Side-chain changes in a minibinder against the terminase small subunit

The starting design is a 94-residue minibinder whose two helices, joined by a loop, lie against the helices of its target, the terminase small subunit. Helix 2 supplies most of the contacts, mixing nonpolar packing with hydrogen bonds and salt bridges. All structures and outcomes here are computed rather than measured, so real binding may differ.

Target sequence: MSKKDLDTLIDEALDNIRSDRQSAKEFLNEIANHIAKDPEQNKYLSPVAAKHVETMQRSNEQLVKIIGIRQKGQASKMSLSDEDKDSIFDLIQDSPTDVN

Starting design: SKGLGKAGKEEEKKKEQREAAKVVAKIIRASMKSERSGIKSLEKALAVVKKALKTDDDKESDQTLADATEENMEGNAEAIAILKRALKNAKKLL

The predicted pose of the binder on its target:
């Protein structure tokens, strides 16, 4: 995969992350307002709120993985200290690996 | 055989609302903790990107990732504020 192709995929992923997070934030706002108004619905609304928080966490995990993959590619091309390479590897190792 | 009068049905309904509010509060607090944990992970990623900005030839790409990371951190902080409002409202039912 060329660097231009990777950069294009990263930009598309960032756009998707922004879109998903905006939707999640709007739903969280609506749910928070409904919790104030409708106590009988609260037990149904709070799990939905948690699902939107999970969406935001998934987007954060995706961004961290994108950063790790891109910086690992740069570390191979650049003369980086062992300490810098360790920091990048630590960032990647905190998530299940399903990307090269 | 025991029938519930109007007052008994209203008391049971209030008890159910208080129990639901306890569940809601627990879920909201866990969600806020998850959002704060996300900020800490993003702080680590931001540090890696900012260090790369000093040496990387492709500074535009590094800046794009740094900006996206800061945007996600701000979004998590906004979500925490929303969740705090929801928690305050759920606590009114306890």
């Amino acid at each position: 995969m060329s660097k231009k192709d990777l950069d294009t995929l990263i930009d598309e992923a960032l756009d998707n992350i922004r879109s998903d997070r905006q939707s999640a934030k709007e739903f969280l706002n609506e749910i928070a307002n409904h919790i104030a108004k409708d106590p009988e619905q609260n037990k149904y609304l709070s799990p939905v709120a948690a699902k939107h928080v999970e969406t935001m966490q998934r987007s954060n995990e995706q961004l961290v993985k994108i950063i790790g993959i891109r910086q690992k590619g740069q570390a191979s091309k650049m003369s980086l200290s062992d300490e810098d390479k360790d920091s990048i590897f630590d960032l990647i190792q905190d998530s299940p690996t399903d990307v090269n | 055989s025991k029938g519930l009068g109007k007052a008994g049905k209203e008391e049971e309904k209030k008890k159910e609302q208080r129990e639901a509010a306890k569940v809601v509060a627990k879920i909201i607090r866990a969600s806020m903790k998850s959002e704060r944990s996300g900020i800490k992970s993003l702080e680590k990623a931001l540090a890696v990107v900012k260090k790369a900005l000093k040496t990387d030839d492709d500074k535009e790409s590094d800046q794009t990732l740094a900006d996206a990371t800061e945007e996600n951190m701000e979004g998590n902080a906004e979500a925490i504020a929303i969740l705090k409002r929801a928690l305050k409202n759920a606590k009114k039912l306890l």

Each mutant is compared with the template, the best design up to that point, beginning with the starting design. Residues belong to the binder unless identified as the target's.

1. Problem: Asn76, in helix 2, hydrogen-bonds to target Arg21 and Asn60. How does changing Asn76 to Tyr affect complex formation? Solution: Complex formation is predicted to be strongly disfavoured, and the template stays. The mutant cannot be placed reliably on the target, so its contacts are unknown. The bulky ring probably cannot fit where the small amide links two polar partners.

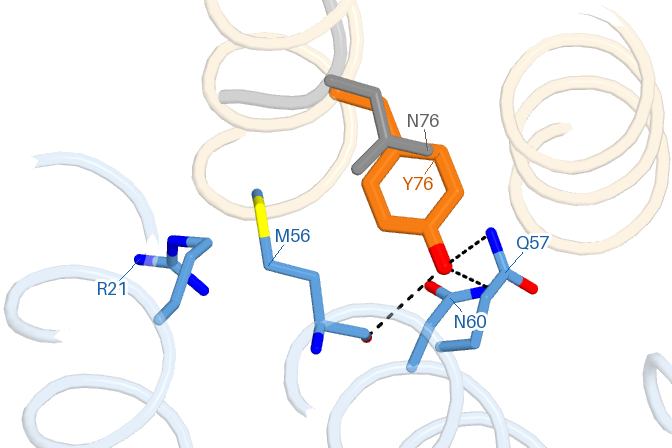
Asn76 to Tyr near target Arg21 and Asn60, with the old side chain gray, the new one orange and target residues blue. Dashes in these pictures mark polar contacts in a single prediction; a bond that most other predictions lack is treated as absent in the text.

2. Problem: Ala68, in helix 2, rests against target Leu14 and Leu63. After changing Ala68 to Ile, does binding go down? Solution: Yes, predicted binding falls sharply, so Ala68 stays. Isoleucine keeps both partners and also reaches target Arg18, but its branched side chain may crowd a spot better suited to a methyl group.

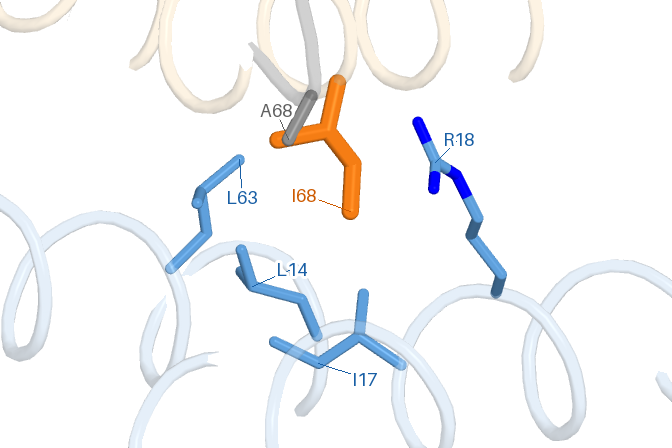
Ala68 to Ile among target Leu14, Ile17, Arg18 and Leu63.

3. Problem: Leu83, in helix 2, only grazes target Leu28 and Val53. Gain, loss or no difference from Leu83 to Ile? Solution: A predicted loss, and the change is dropped. Isoleucine makes no consistent target contact, and Ile27 loses target Pro47. Branching nearer the backbone may shorten the side chain's useful reach.

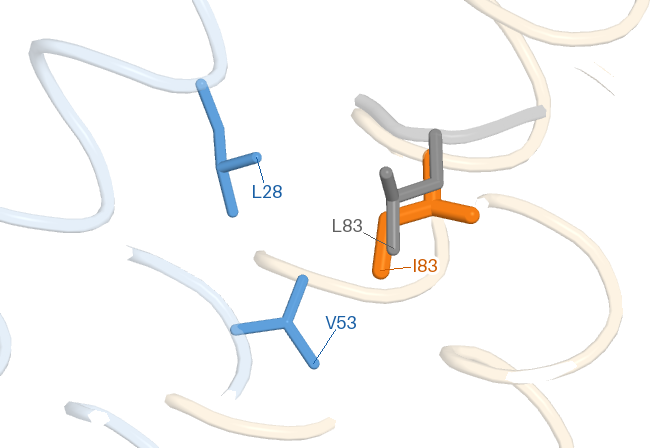
Leu83 to Ile near target Leu28 and Val53.

4. Problem: Thr64, in helix 2, lightly brushes target Asp11 and Leu14. Should Thr64 to Leu be a priority when choosing binders to make? Solution: No, binding is expected to fall, so Thr64 stays. Leucine packs against target Leu14, while Ile27 loses target Pro47. These contacts do not clearly explain the decline.

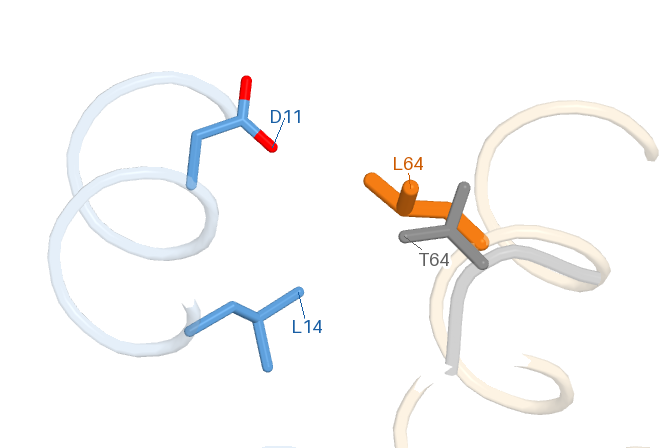
Thr64 to Leu beside target Asp11 and Leu14.

5. Problem: Ser61, early in helix 2, hydrogen-bonds to target Arg70. Is Ser61 to Phe a gain-of-binding change? Solution: Yes, it gains predicted binding and becomes the template. The ring lies against target Asp7, Ile10, Asp11 and Arg70. This broader packing apparently outweighs losing the serine's hydrogen bond and the salt bridges from Asp56 and Asp58 to target Arg70.

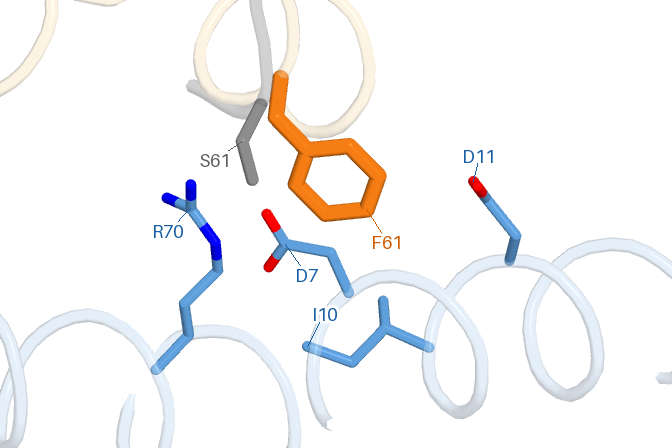
Ser61 to Phe among target Asp7, Ile10, Asp11 and Arg70.

6. Problem: Phe61 now covers target Asp7, Ile10, Asp11 and Arg70. Does Phe61 to Asn do anything to binding? Solution: Yes, it weakens predicted binding, so Phe61 stays. Asparagine hydrogen-bonds to target Asp7, and the loop's salt bridges to target Arg70 return. These polar contacts seem to be worth less than the ring's packing.

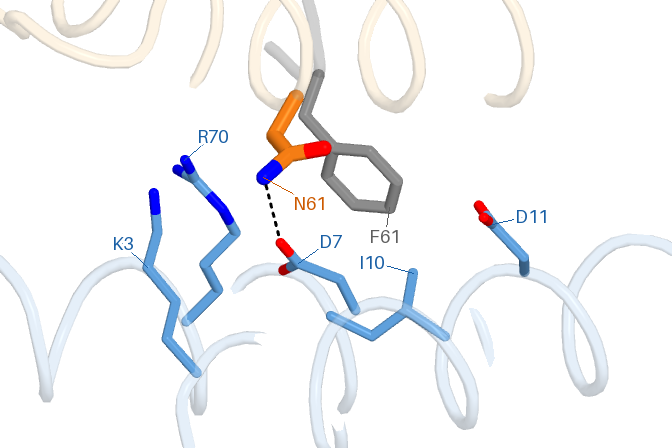
Phe61 to Asn near target Lys3, Asp7, Ile10, Asp11 and Arg70.

7. Problem: Val24, in helix 1, sits against target Asn42 and Ser46. What does Val24 to Ser do to complex formation? Solution: Complex formation is predicted to be favoured, and Ser24 joins Phe61 in the template. Serine hydrogen-bonds to target Ser46 and the backbone of target Asn42, suggesting that a small hydroxyl suits this polar patch. Nearby, Gln17 gains a hydrogen bond to target Glu40, and Ala20 meets target Lys43.

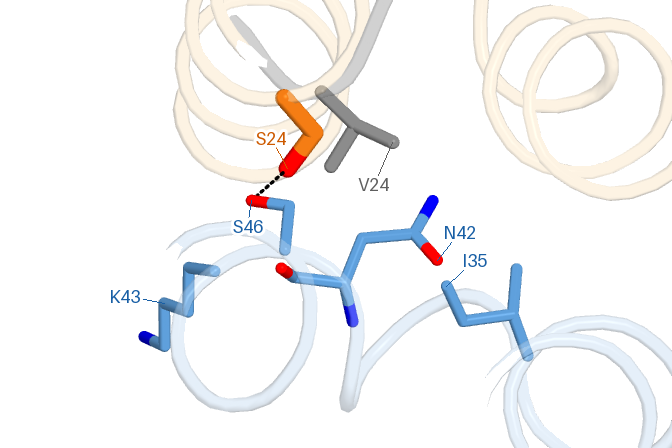
Val24 to Ser near target Asn42, Lys43 and Ser46.

8. Problem: Phe61, in helix 2, packs against target Asp7, Ile10, Asp11 and Arg70. Does binding drop after changing Phe61 to Arg? Solution: Yes, it is predicted to drop steeply, and Phe61 is kept. No dependable arrangement of the complex emerges. Despite the nearby target aspartates, arginine may be repelled by target Arg70 and, like serine and asparagine, cover target Ile10 poorly.

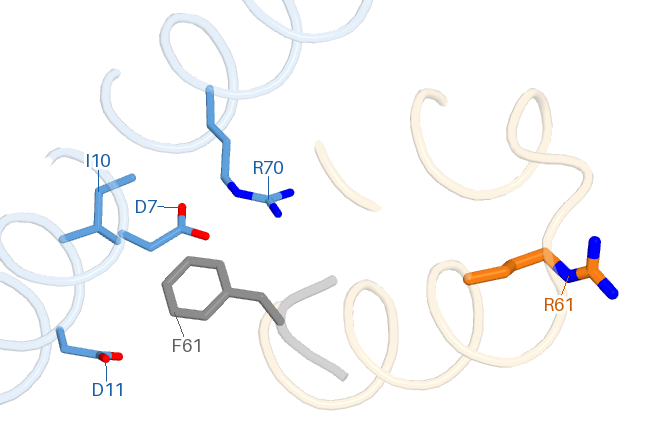
Phe61 to Arg, laid onto the template's pose, with target Asp7, Ile10, Asp11 and Arg70.

9. Problem: Lys51, in helix 1, forms a salt bridge with target Asp84. Does Lys51 to Tyr bring a gain, a loss or neither? Solution: Neither, as predicted binding is about the same, and the template stays. Tyrosine finds no lasting partner on the target, which suggests that the salt bridge contributes little.

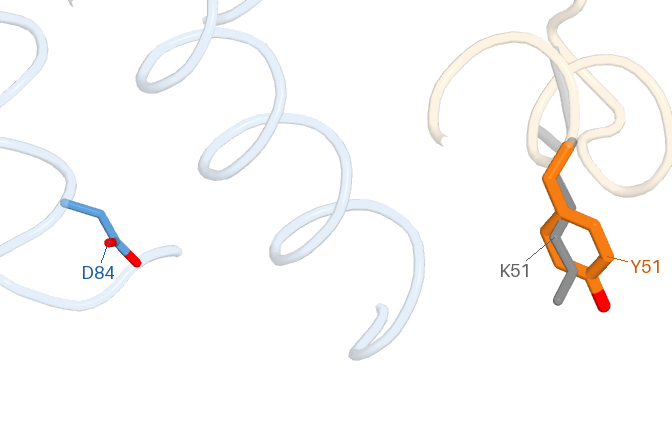
Lys51 to Tyr beside target Asp84.

10. Problem: Ala45, in helix 1, is just within reach of target Val64, Ile67 and Leu91. Does Ala45 to Leu deserve priority? Solution: No, computed binding falls, so Ala45 stays. Leucine packs against all three and target Leu63, but Val48 loses target Gln71, Ala68 loses target Leu63, and Asn72 loses a hydrogen bond to target Arg21. The added bulk may push other parts of the interface apart.

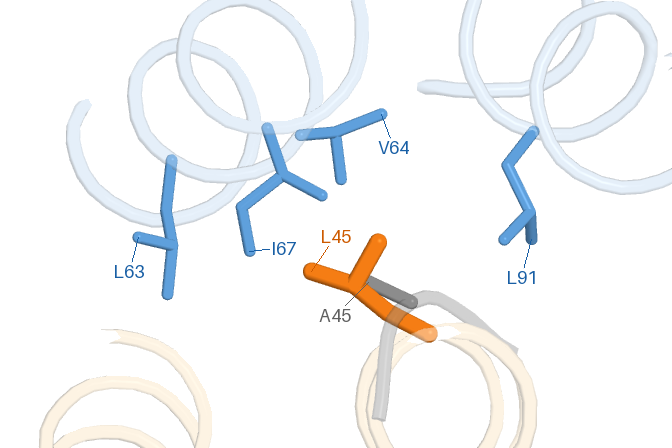
Ala45 to Leu among target Leu63, Val64, Ile67 and Leu91.

11. Problem: Glu71, in helix 2, forms a salt bridge with target Arg18. Should Glu71 to Gln count as a gain-of-binding change? Solution: No, it is predicted to be roughly neutral and is not kept. Glutamine only skims target Arg18, and Ala68 loses target Leu14. The charge pair appears dispensable, perhaps because water competes for both partners.

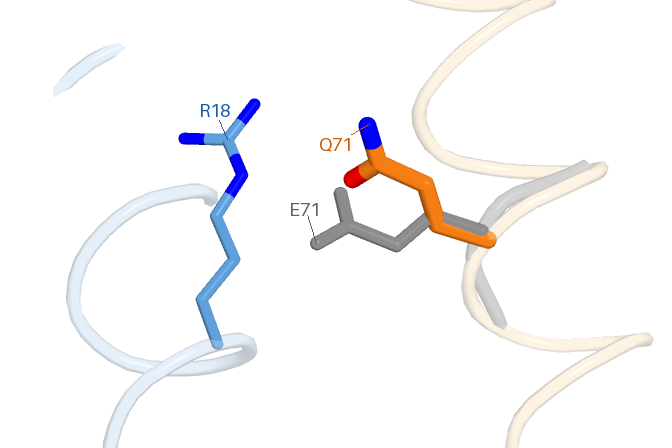
Glu71 to Gln beside target Arg18.

12. Problem: Thr69, in helix 2, makes faint contact with target Leu63 and Ile67. Does Thr69 to Glu affect binding at all? Solution: Yes, it greatly weakens predicted binding, so Thr69 stays. The mutant's position on the target is too uncertain to assign contacts. A likely cause is the cost of burying a negative charge beside two nonpolar side chains.

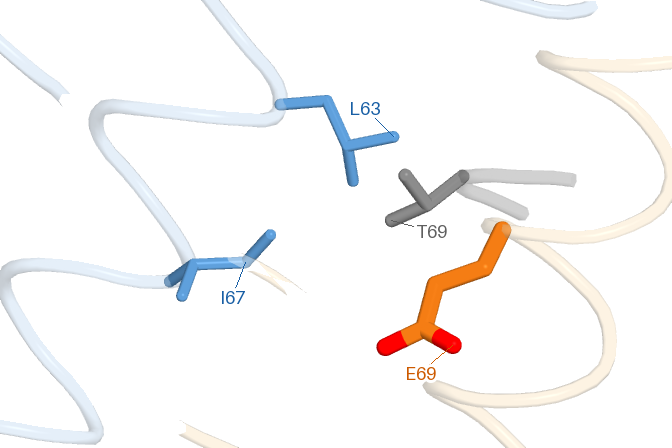
Thr69 to Glu near target Leu63 and Ile67.

13. Problem: Glu71, in helix 2, still pairs with target Arg18. How does Glu71 to Arg affect complex formation? Solution: It is predicted to leave complex formation essentially unaffected, and the template stays. The new positive charge sits close to target Arg18, while Leu65 gains contact with target Leu14. As with glutamine, charge seems to matter little here.

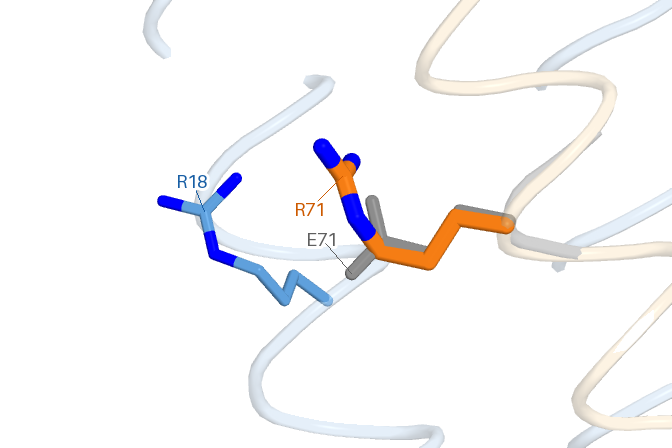
Glu71 to Arg beside target Arg18.

14. Problem: Asp62, in helix 2, makes a salt bridge with target Arg70 and a hydrogen bond to target Gln71. Does binding go down with Asp62 to Trp? Solution: No, modelled binding stays about level, and Asp62 is retained. Tryptophan packs against the same two residues, while Phe61 loses target Asp11 and other nearby contacts shift. The new packing may roughly repay what is lost.

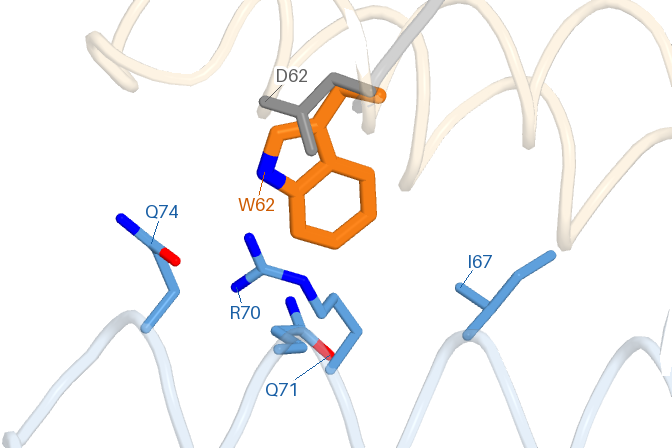
Asp62 to Trp near target Ile67, Arg70, Gln71 and Gln74.

15. Problem: Ala86, late in helix 2, touches target Ala32. Gain, loss or no difference from Ala86 to Ile? Solution: A predicted gain, and Ile86 enters the template. Isoleucine keeps target Ala32 and reaches target Ile35, probably filling spare nonpolar space. The gain comes despite lost polar links from Ser24 to target Ser46, Glu35 to target Gln57, and Asp58 to target Arg70.

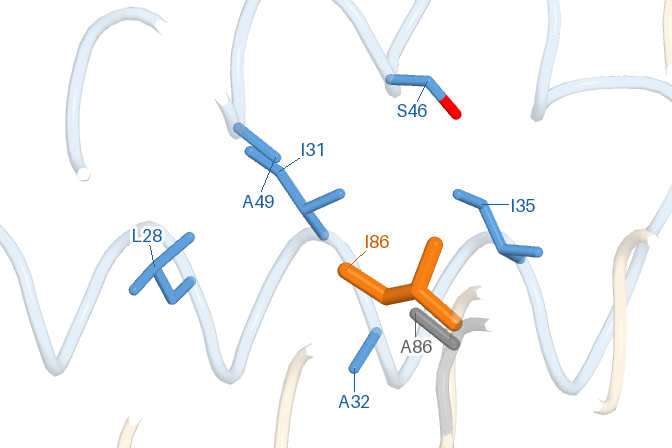
Ala86 to Ile near target Ile31, Ala32, Ile35 and Ala49.

16. Problem: Asn72, in helix 2, hydrogen-bonds to target Arg21 and Asn60 and touches target Leu63. Should Asn72 to Phe be prioritized? Solution: There is no particular reason to, since expected binding is about the same, and Asn72 stays. The ring packs against target Ile17, Arg21 and Leu63, and the backbone hydrogen bond to target Arg21 survives. Nonpolar contact plausibly substitutes for the amide's hydrogen bonds.

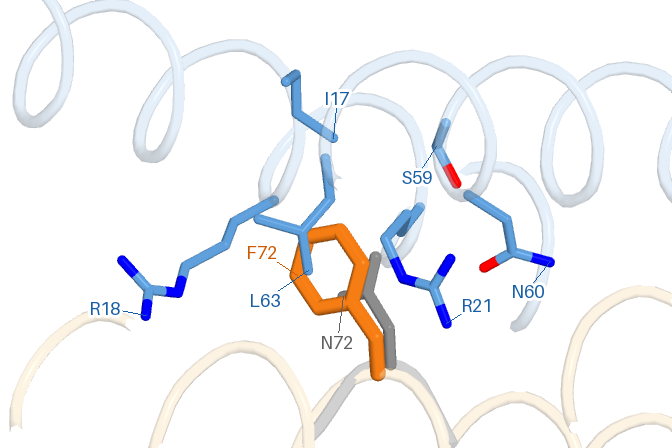
Asn72 to Phe among target Ile17, Arg21, Asn60 and Leu63.

The best design overall carries Ser61 to Phe, Val24 to Ser and Ala86 to Ile. Its complex is modelled with confidence, and it is predicted to bind far better than the starting design.

Final design: SKGLGKAGKEEEKKKEQREAAKVSAKIIRASMKSERSGIKSLEKALAVVKKALKTDDDKEFDQTLADATEENMEGNAEAIAILKRILKNAKKLL

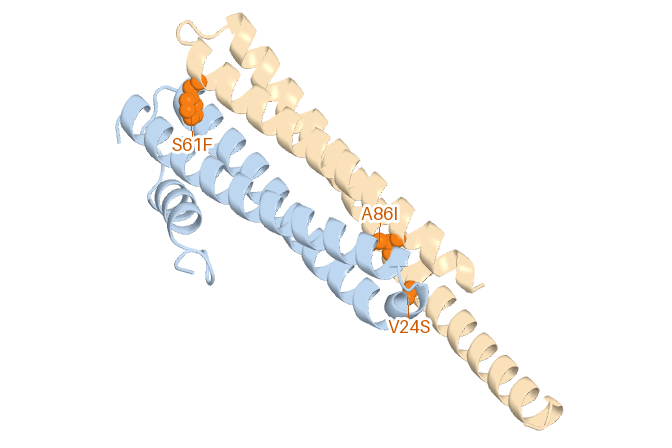
The final complex, with the target pale blue, the binder pale orange and side chains that differ from the start as orange spheres.

For this target, the predictions favour an aromatic ring at binder position 61, over target Ile10 and its charged neighbours, and a larger nonpolar side chain at 86, against target Ala32 and Ile35. At 24, they favour a small hydroxyl able to hydrogen-bond to target Asn42. In the centre, they favour keeping Asn76 paired with target Arg21 and Asn60, and alanine at 45 and 68. Positions 51, 62, 71 and 72 tolerate the replacements tried, without clear benefit.

The predictions argue against added bulk at 45, 68 and 76, a negative charge at 69, and polar or charged side chains at 61, as well as leucine at 64 and isoleucine at 83. Extra contacts alone do not ensure better predicted binding: a larger side chain seems to help only where the target offers both room and a compatible surface.